# Shaping an antibody interface against DivK

The target is the polar-differentiation response regulator DivK from Planctomycetia, possibly a single domain of it: MSHTVCCIEDCDLDFELAAEAVRQVAPRAEVLRAISCQEATPLIAEHPPALVLLDLRLPRCNGTDWLHQFSTSGKPLLPDWVVVVVFTTSTSPGDRRDALAAGAKDFVSKPMDPRLYLAAVREVVQTWLN

The starting binder is an antibody Fv: VH: QVQLQQSDAELVKPGASVKISCKASGYTYSFKIMHWVKQKPEQGLEWIGYIYLTTGKIKYNEKFKGKATLTADKSSSTAYMQLNSLTSEDSAVYFCKMGFFAYWGQGTTLTVSS VL: DIVMTQSQKFMSTSLGNRVSVTCKASQNIRYANAWFQQKPGQSPKTLIYSATIRASGVPDRFTGSGSGTDFTLTINNVQSEDLAEYFCQQQYSTPYTFGGGTKLEIK

The site centers on the target helix carrying Asp12, Leu13, Glu16 and Leu17, flanked by a strand around Arg33 and a patch around Pro114. Binder residues take the prefix H: (heavy) or L: (light), target residues take none, and numbering is sequential along each chain.

All structures and binding outcomes here are computed predictions, not measurements. Each mutant is built on, and compared with, the template, meaning the best design so far.

## CDR-H1 between helix and strand

H:K32R is predicted to leave binding about the same. Lysine has no steady target contact, whereas arginine forms a salt bridge with Glu16. It also nears the positive Arg23, which may cancel the gain, and H:Phe31 loses touch with Ala19. The template keeps lysine.

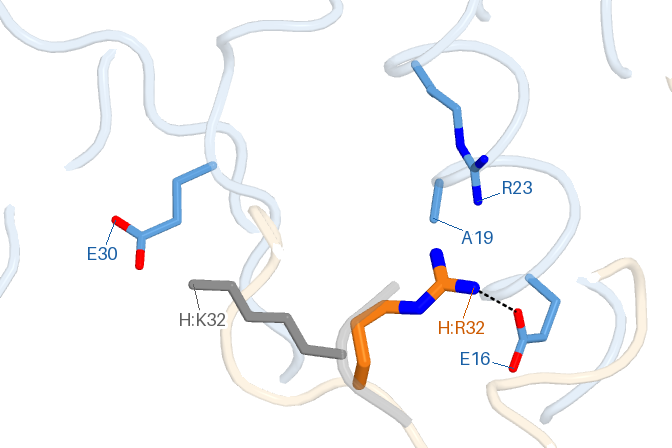
H:K32R near Glu16, Arg23 and Glu30, with the old side chain gray, the new one orange and target residues blue. Only one of the repeated predictions is pictured each time, with dashes for its possible hydrogen bonds; the text goes by what most predictions agree on, which may be fewer bonds.

H:S30T/L:S50A is expected to help and becomes the template. Serine at H:30 hydrogen-bonds to the Ala29 backbone and rests on Val31; threonine bonds to the Val31 backbone and rests on Glu30. L:Ala50 keeps serine's Pro114 contact and adds Leu17, plausibly suiting this nonpolar patch. L:Arg30 and L:Tyr31 gain polar contacts with Asp14, while the salt bridge from H:Lys59 to Asp12 disappears. Neither mutation can be credited alone.

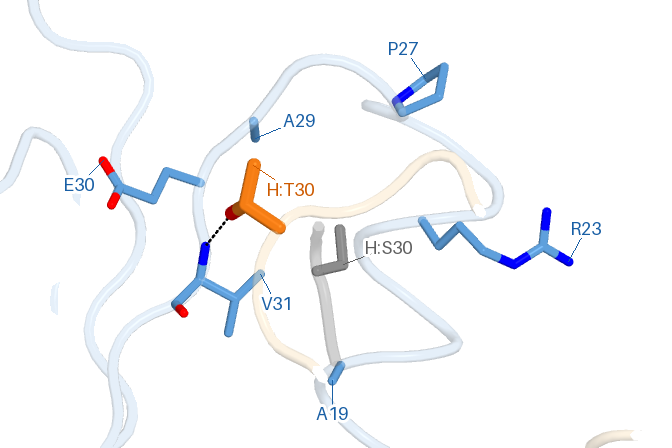
H:S30T beside Ala29, Glu30 and Val31.

With H:F31N, predicted stability holds level. The ring's packing on Phe15 gives way to an amide hydrogen bond with Glu16, and H:Thr30 loses its strand contacts. The trade appears even, and it is not adopted.

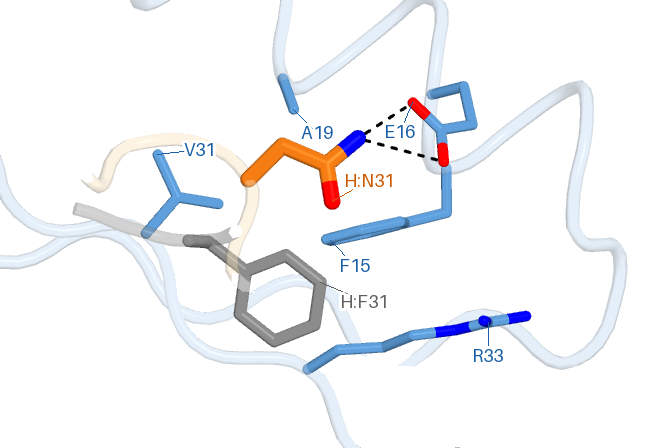
H:F31N with Phe15, Glu16 and Ala19.

## The central helix and its flanks

H:I33L/H:Y50R/H:F100Y is predicted to destabilize the complex and is dropped. H:Leu33 settles against Asp12 and Glu16, where isoleucine only grazes Glu16. H:Arg50 replaces tyrosine's packing and hydrogen bond at Asp12 with a salt bridge, but lies near the like-charged Arg33. H:Tyr100 bonds to Glu20 while leaving Asp12 and Leu13, and H:Phe101 slips off Leu13 and Leu17. The new polar contacts may not repay the lost nonpolar burial.

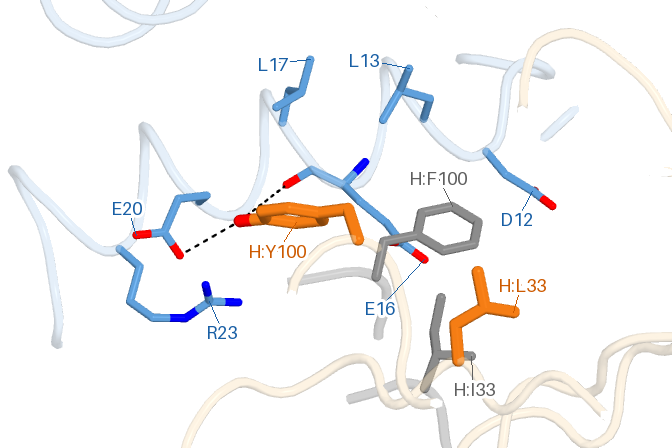
H:F100Y and H:I33L with Asp12, Leu13, Glu16 and Glu20.

No real change is expected from H:Y29L/L:I53L, so the template stands. Each leucine inherits its predecessor's partners: Arg23 for H:29, and Pro114 and Arg115 for L:53. These positions seem to tolerate a different shape, even though H:Thr30 leaves the strand and H:Phe101 leaves Leu13.

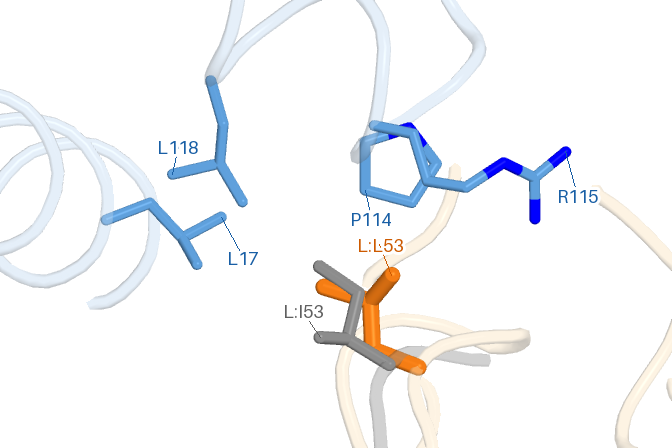
L:I53L beside Pro114, Arg115 and Leu118.

## CDR-H1 and neighboring loops

H:F31N/H:K32R/H:K57R is predicted to stabilize the complex, and all three carry forward. H:Asn31 again trades Phe15 for a hydrogen bond to Glu16. The previously idle H:32 now pairs with Glu30, without the close approach to Arg23 seen earlier. H:Arg57 gives up lysine's Glu39 salt bridge and lies on Ile35, near Arg33, while H:Tyr52 shifts to bond with the Arg33 backbone and pack on that residue. The first two mutations were neutral separately, so the benefit could come from H:K57R or from the combination.

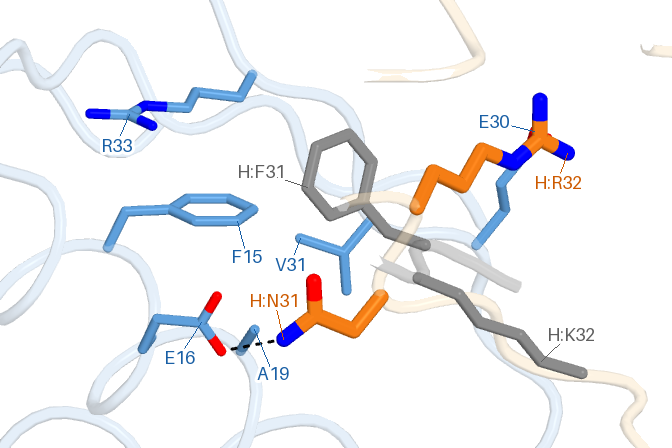
H:F31N and H:K32R with Phe15, Glu16 and Glu30.

H:N31K/H:G99N/L:Q91F is expected to hurt and is discarded. Lysine loses the Glu16 hydrogen bond and finds no lasting partner despite its favorable charge. H:99 still only brushes Glu16 and L:91 only brushes Leu13, while H:Phe101 loses Leu13. The added bulk may disturb the loops, but no single cause is isolated.

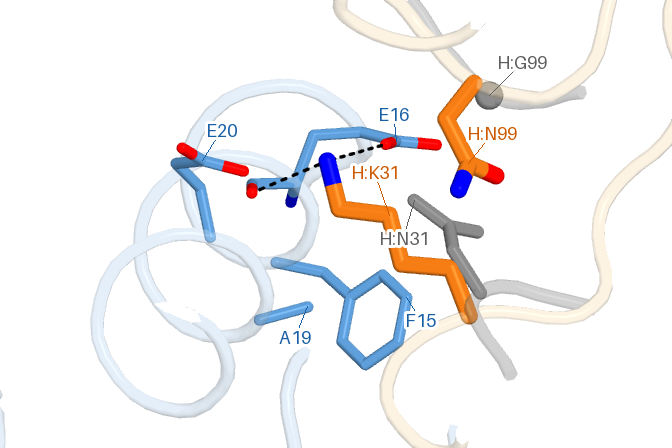
H:N31K and H:G99N near Phe15, Glu16 and Glu20.

H:Y29W comes out neutral in the prediction and is not kept. Tyrosine leans on Arg23, whereas tryptophan makes no steady contact, suggesting that this packing is worth little.

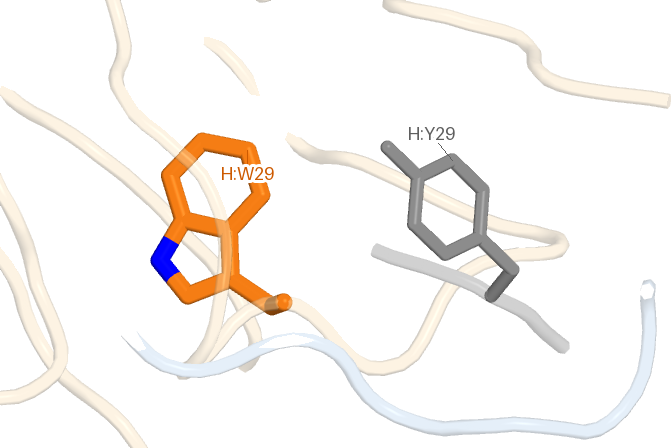
H:Y29W, with the old binder laid onto the new pose and no target residue close enough to draw.

## Tyrosines facing Asp12 and Leu13

The model expects H:Y50N/L:Y96D to hurt, and the template is retained. Both tyrosines pack against Asp12 and hydrogen-bond to it. The shorter asparagine hardly reaches it, and aspartate, which shares its negative charge, makes no lasting contact. Backbone hydrogen bonds at Arg33 and Arg115 also vanish. Together, the tyrosines probably help seat the whole Fv.

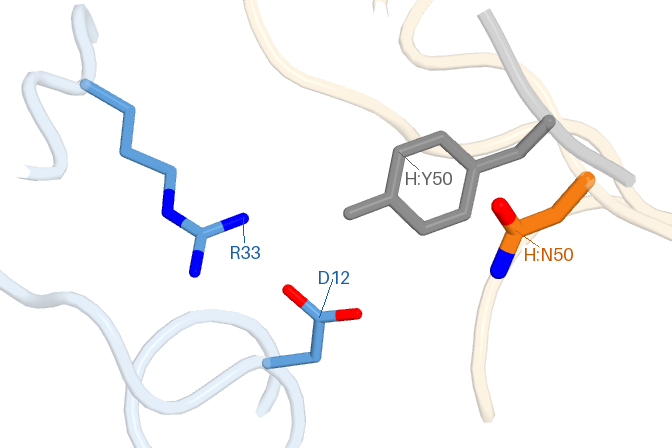
H:Y50N with Asp12 and Arg33.

Destabilization is predicted for L:Y31R, which is set aside. The tyrosine ring spans Leu13, Leu17 and Pro114, but arginine retains only Pro114. A flexible, charged side chain is likely a poor cover for the two leucines.

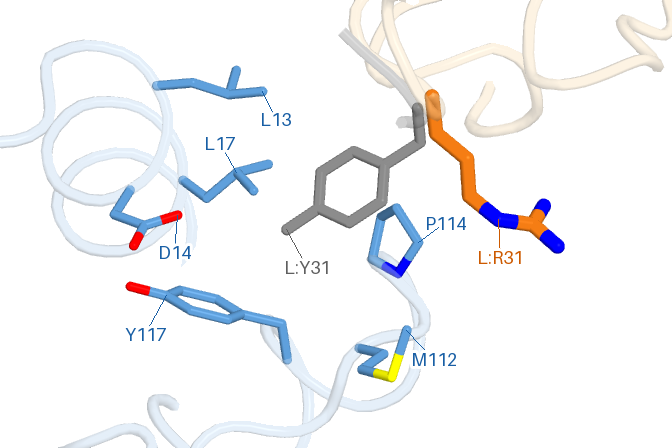
L:Y31R with Leu13, Leu17 and Pro114.

## Across the heavy and light loops

H:T55D is expected neither to help nor to hurt, so threonine stays. It lightly touches Arg33 and Glu39, and aspartate engages neither steadily. H:Tyr52 swings from Arg33 to Glu16 and H:Arg57 leaves Ile35, a rearrangement that apparently balances out.

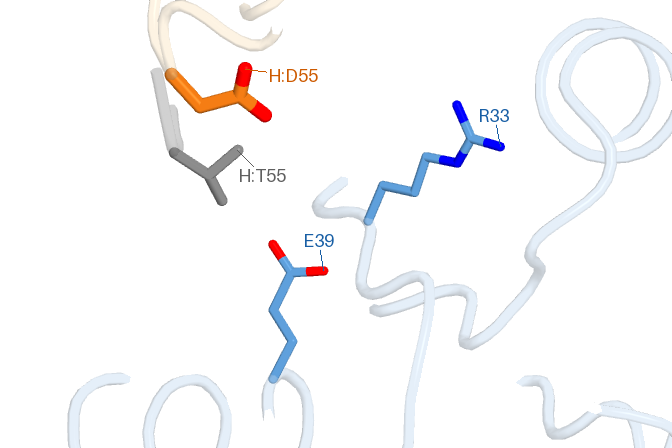
H:T55D near Arg33 and Glu39.

Predicted binding is also unmoved by H:Y29P, which is not adopted. Proline abandons Arg23, H:Tyr52 switches to Glu16, and L:Thr52 loses its bond to Arg115. As with tryptophan, giving up the contact at H:29 seems to cost little.

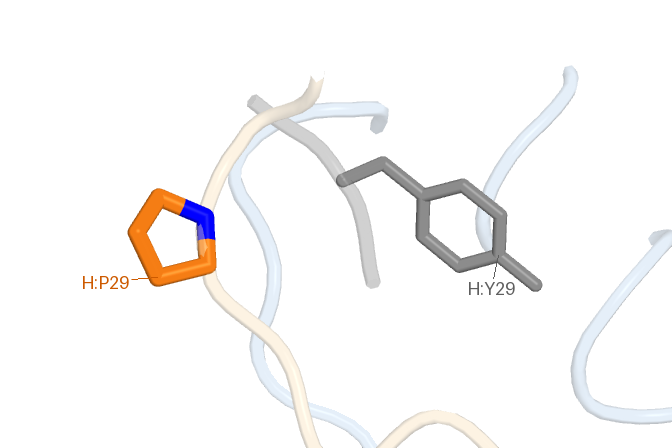
H:Y29P, with the old binder laid onto the new pose and no target residue within drawing range.

H:F100L is predicted to stabilize the complex and becomes the template. Phenylalanine touches Asp12, Leu13 and Glu16; leucine keeps only Glu16, including the hydrogen bond made through the binder's backbone. H:Thr30 gains packing on Val31. The smaller side chain may fit more comfortably against the helix, though the contacts alone do not explain the improvement.

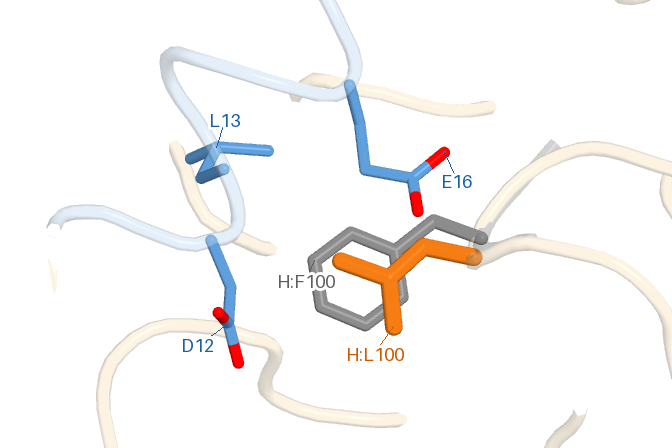
H:F100L with Asp12, Leu13 and Glu16.

H:T54I/L:Y31F/L:T52I has no appreciable predicted effect, leaving the template in place. H:Ile54 turns a glancing touch on Leu32 into packing. L:Ile52 exchanges a backbone hydrogen bond to Arg115 for packing on Pro114 and Arg115. L:Phe31 preserves tyrosine's contacts with Leu13, Leu17 and Pro114, suggesting that the ring matters more than the hydroxyl.

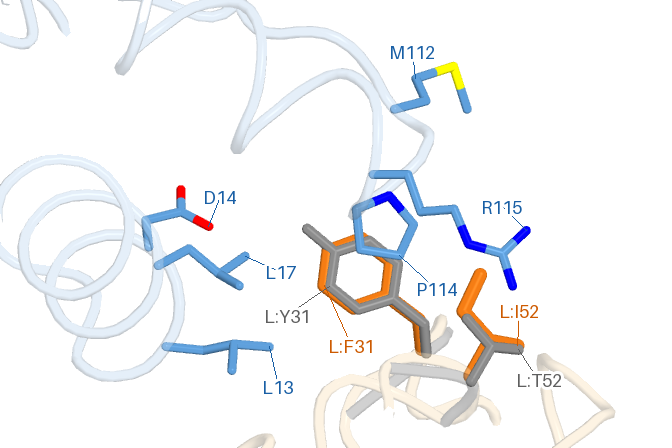
L:Y31F and L:T52I with Leu13, Leu17, Pro114 and Arg115.

## What the DivK surface favors

The best design carries H:S30T/H:F31N/H:K32R/H:K57R/H:F100L/L:S50A. It is predicted to bind far better than the start, through a confidently modeled interface. Its sequences are: VH: QVQLQQSDAELVKPGASVKISCKASGYTYTNRIMHWVKQKPEQGLEWIGYIYLTTGRIKYNEKFKGKATLTADKSSSTAYMQLNSLTSEDSAVYFCKMGLFAYWGQGTTLTVSS VL: DIVMTQSQKFMSTSLGNRVSVTCKASQNIRYANAWFQQKPGQSPKTLIYAATIRASGVPDRFTGSGSGTDFTLTINNVQSEDLAEYFCQQQYSTPYTFGGGTKLEIK

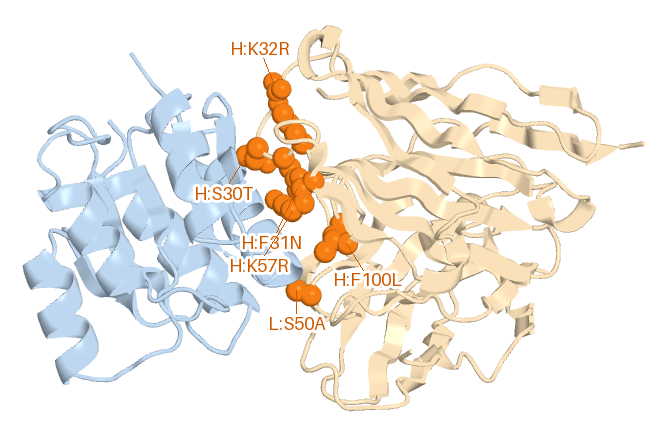
The final complex, with the target pale blue, the binder pale orange and side chains that differ from the start as orange spheres.

The predictions favor nonpolar cover over Leu13, Leu17 and Pro114, supplied by an aromatic ring at L:31, with H:Phe101, L:Tyr49, L:Ala50 and L:Ile53 alongside. Asp12 suits the paired tyrosines at H:50 and L:96. Glu16 takes hydrogen bonds from H:Asn31 and the backbone of H:100, where leucine is preferred to phenylalanine.

On the strand side, H:Thr30 rests on Val31, H:Tyr52 on Arg33, and H:Arg57 on Ile35, pairing with Glu39 in the final model. Arginines at H:32 and H:57 are supported only as a set with H:Asn31, and the former has no steady contact in that model. H:29 tolerates varied side chains without gain.

The predictions argue against putting a charge on the leucine patch, replacing both Asp12 tyrosines with short polar residues, or counting on a new salt bridge when it brings like charge close to Arg23 or Arg33.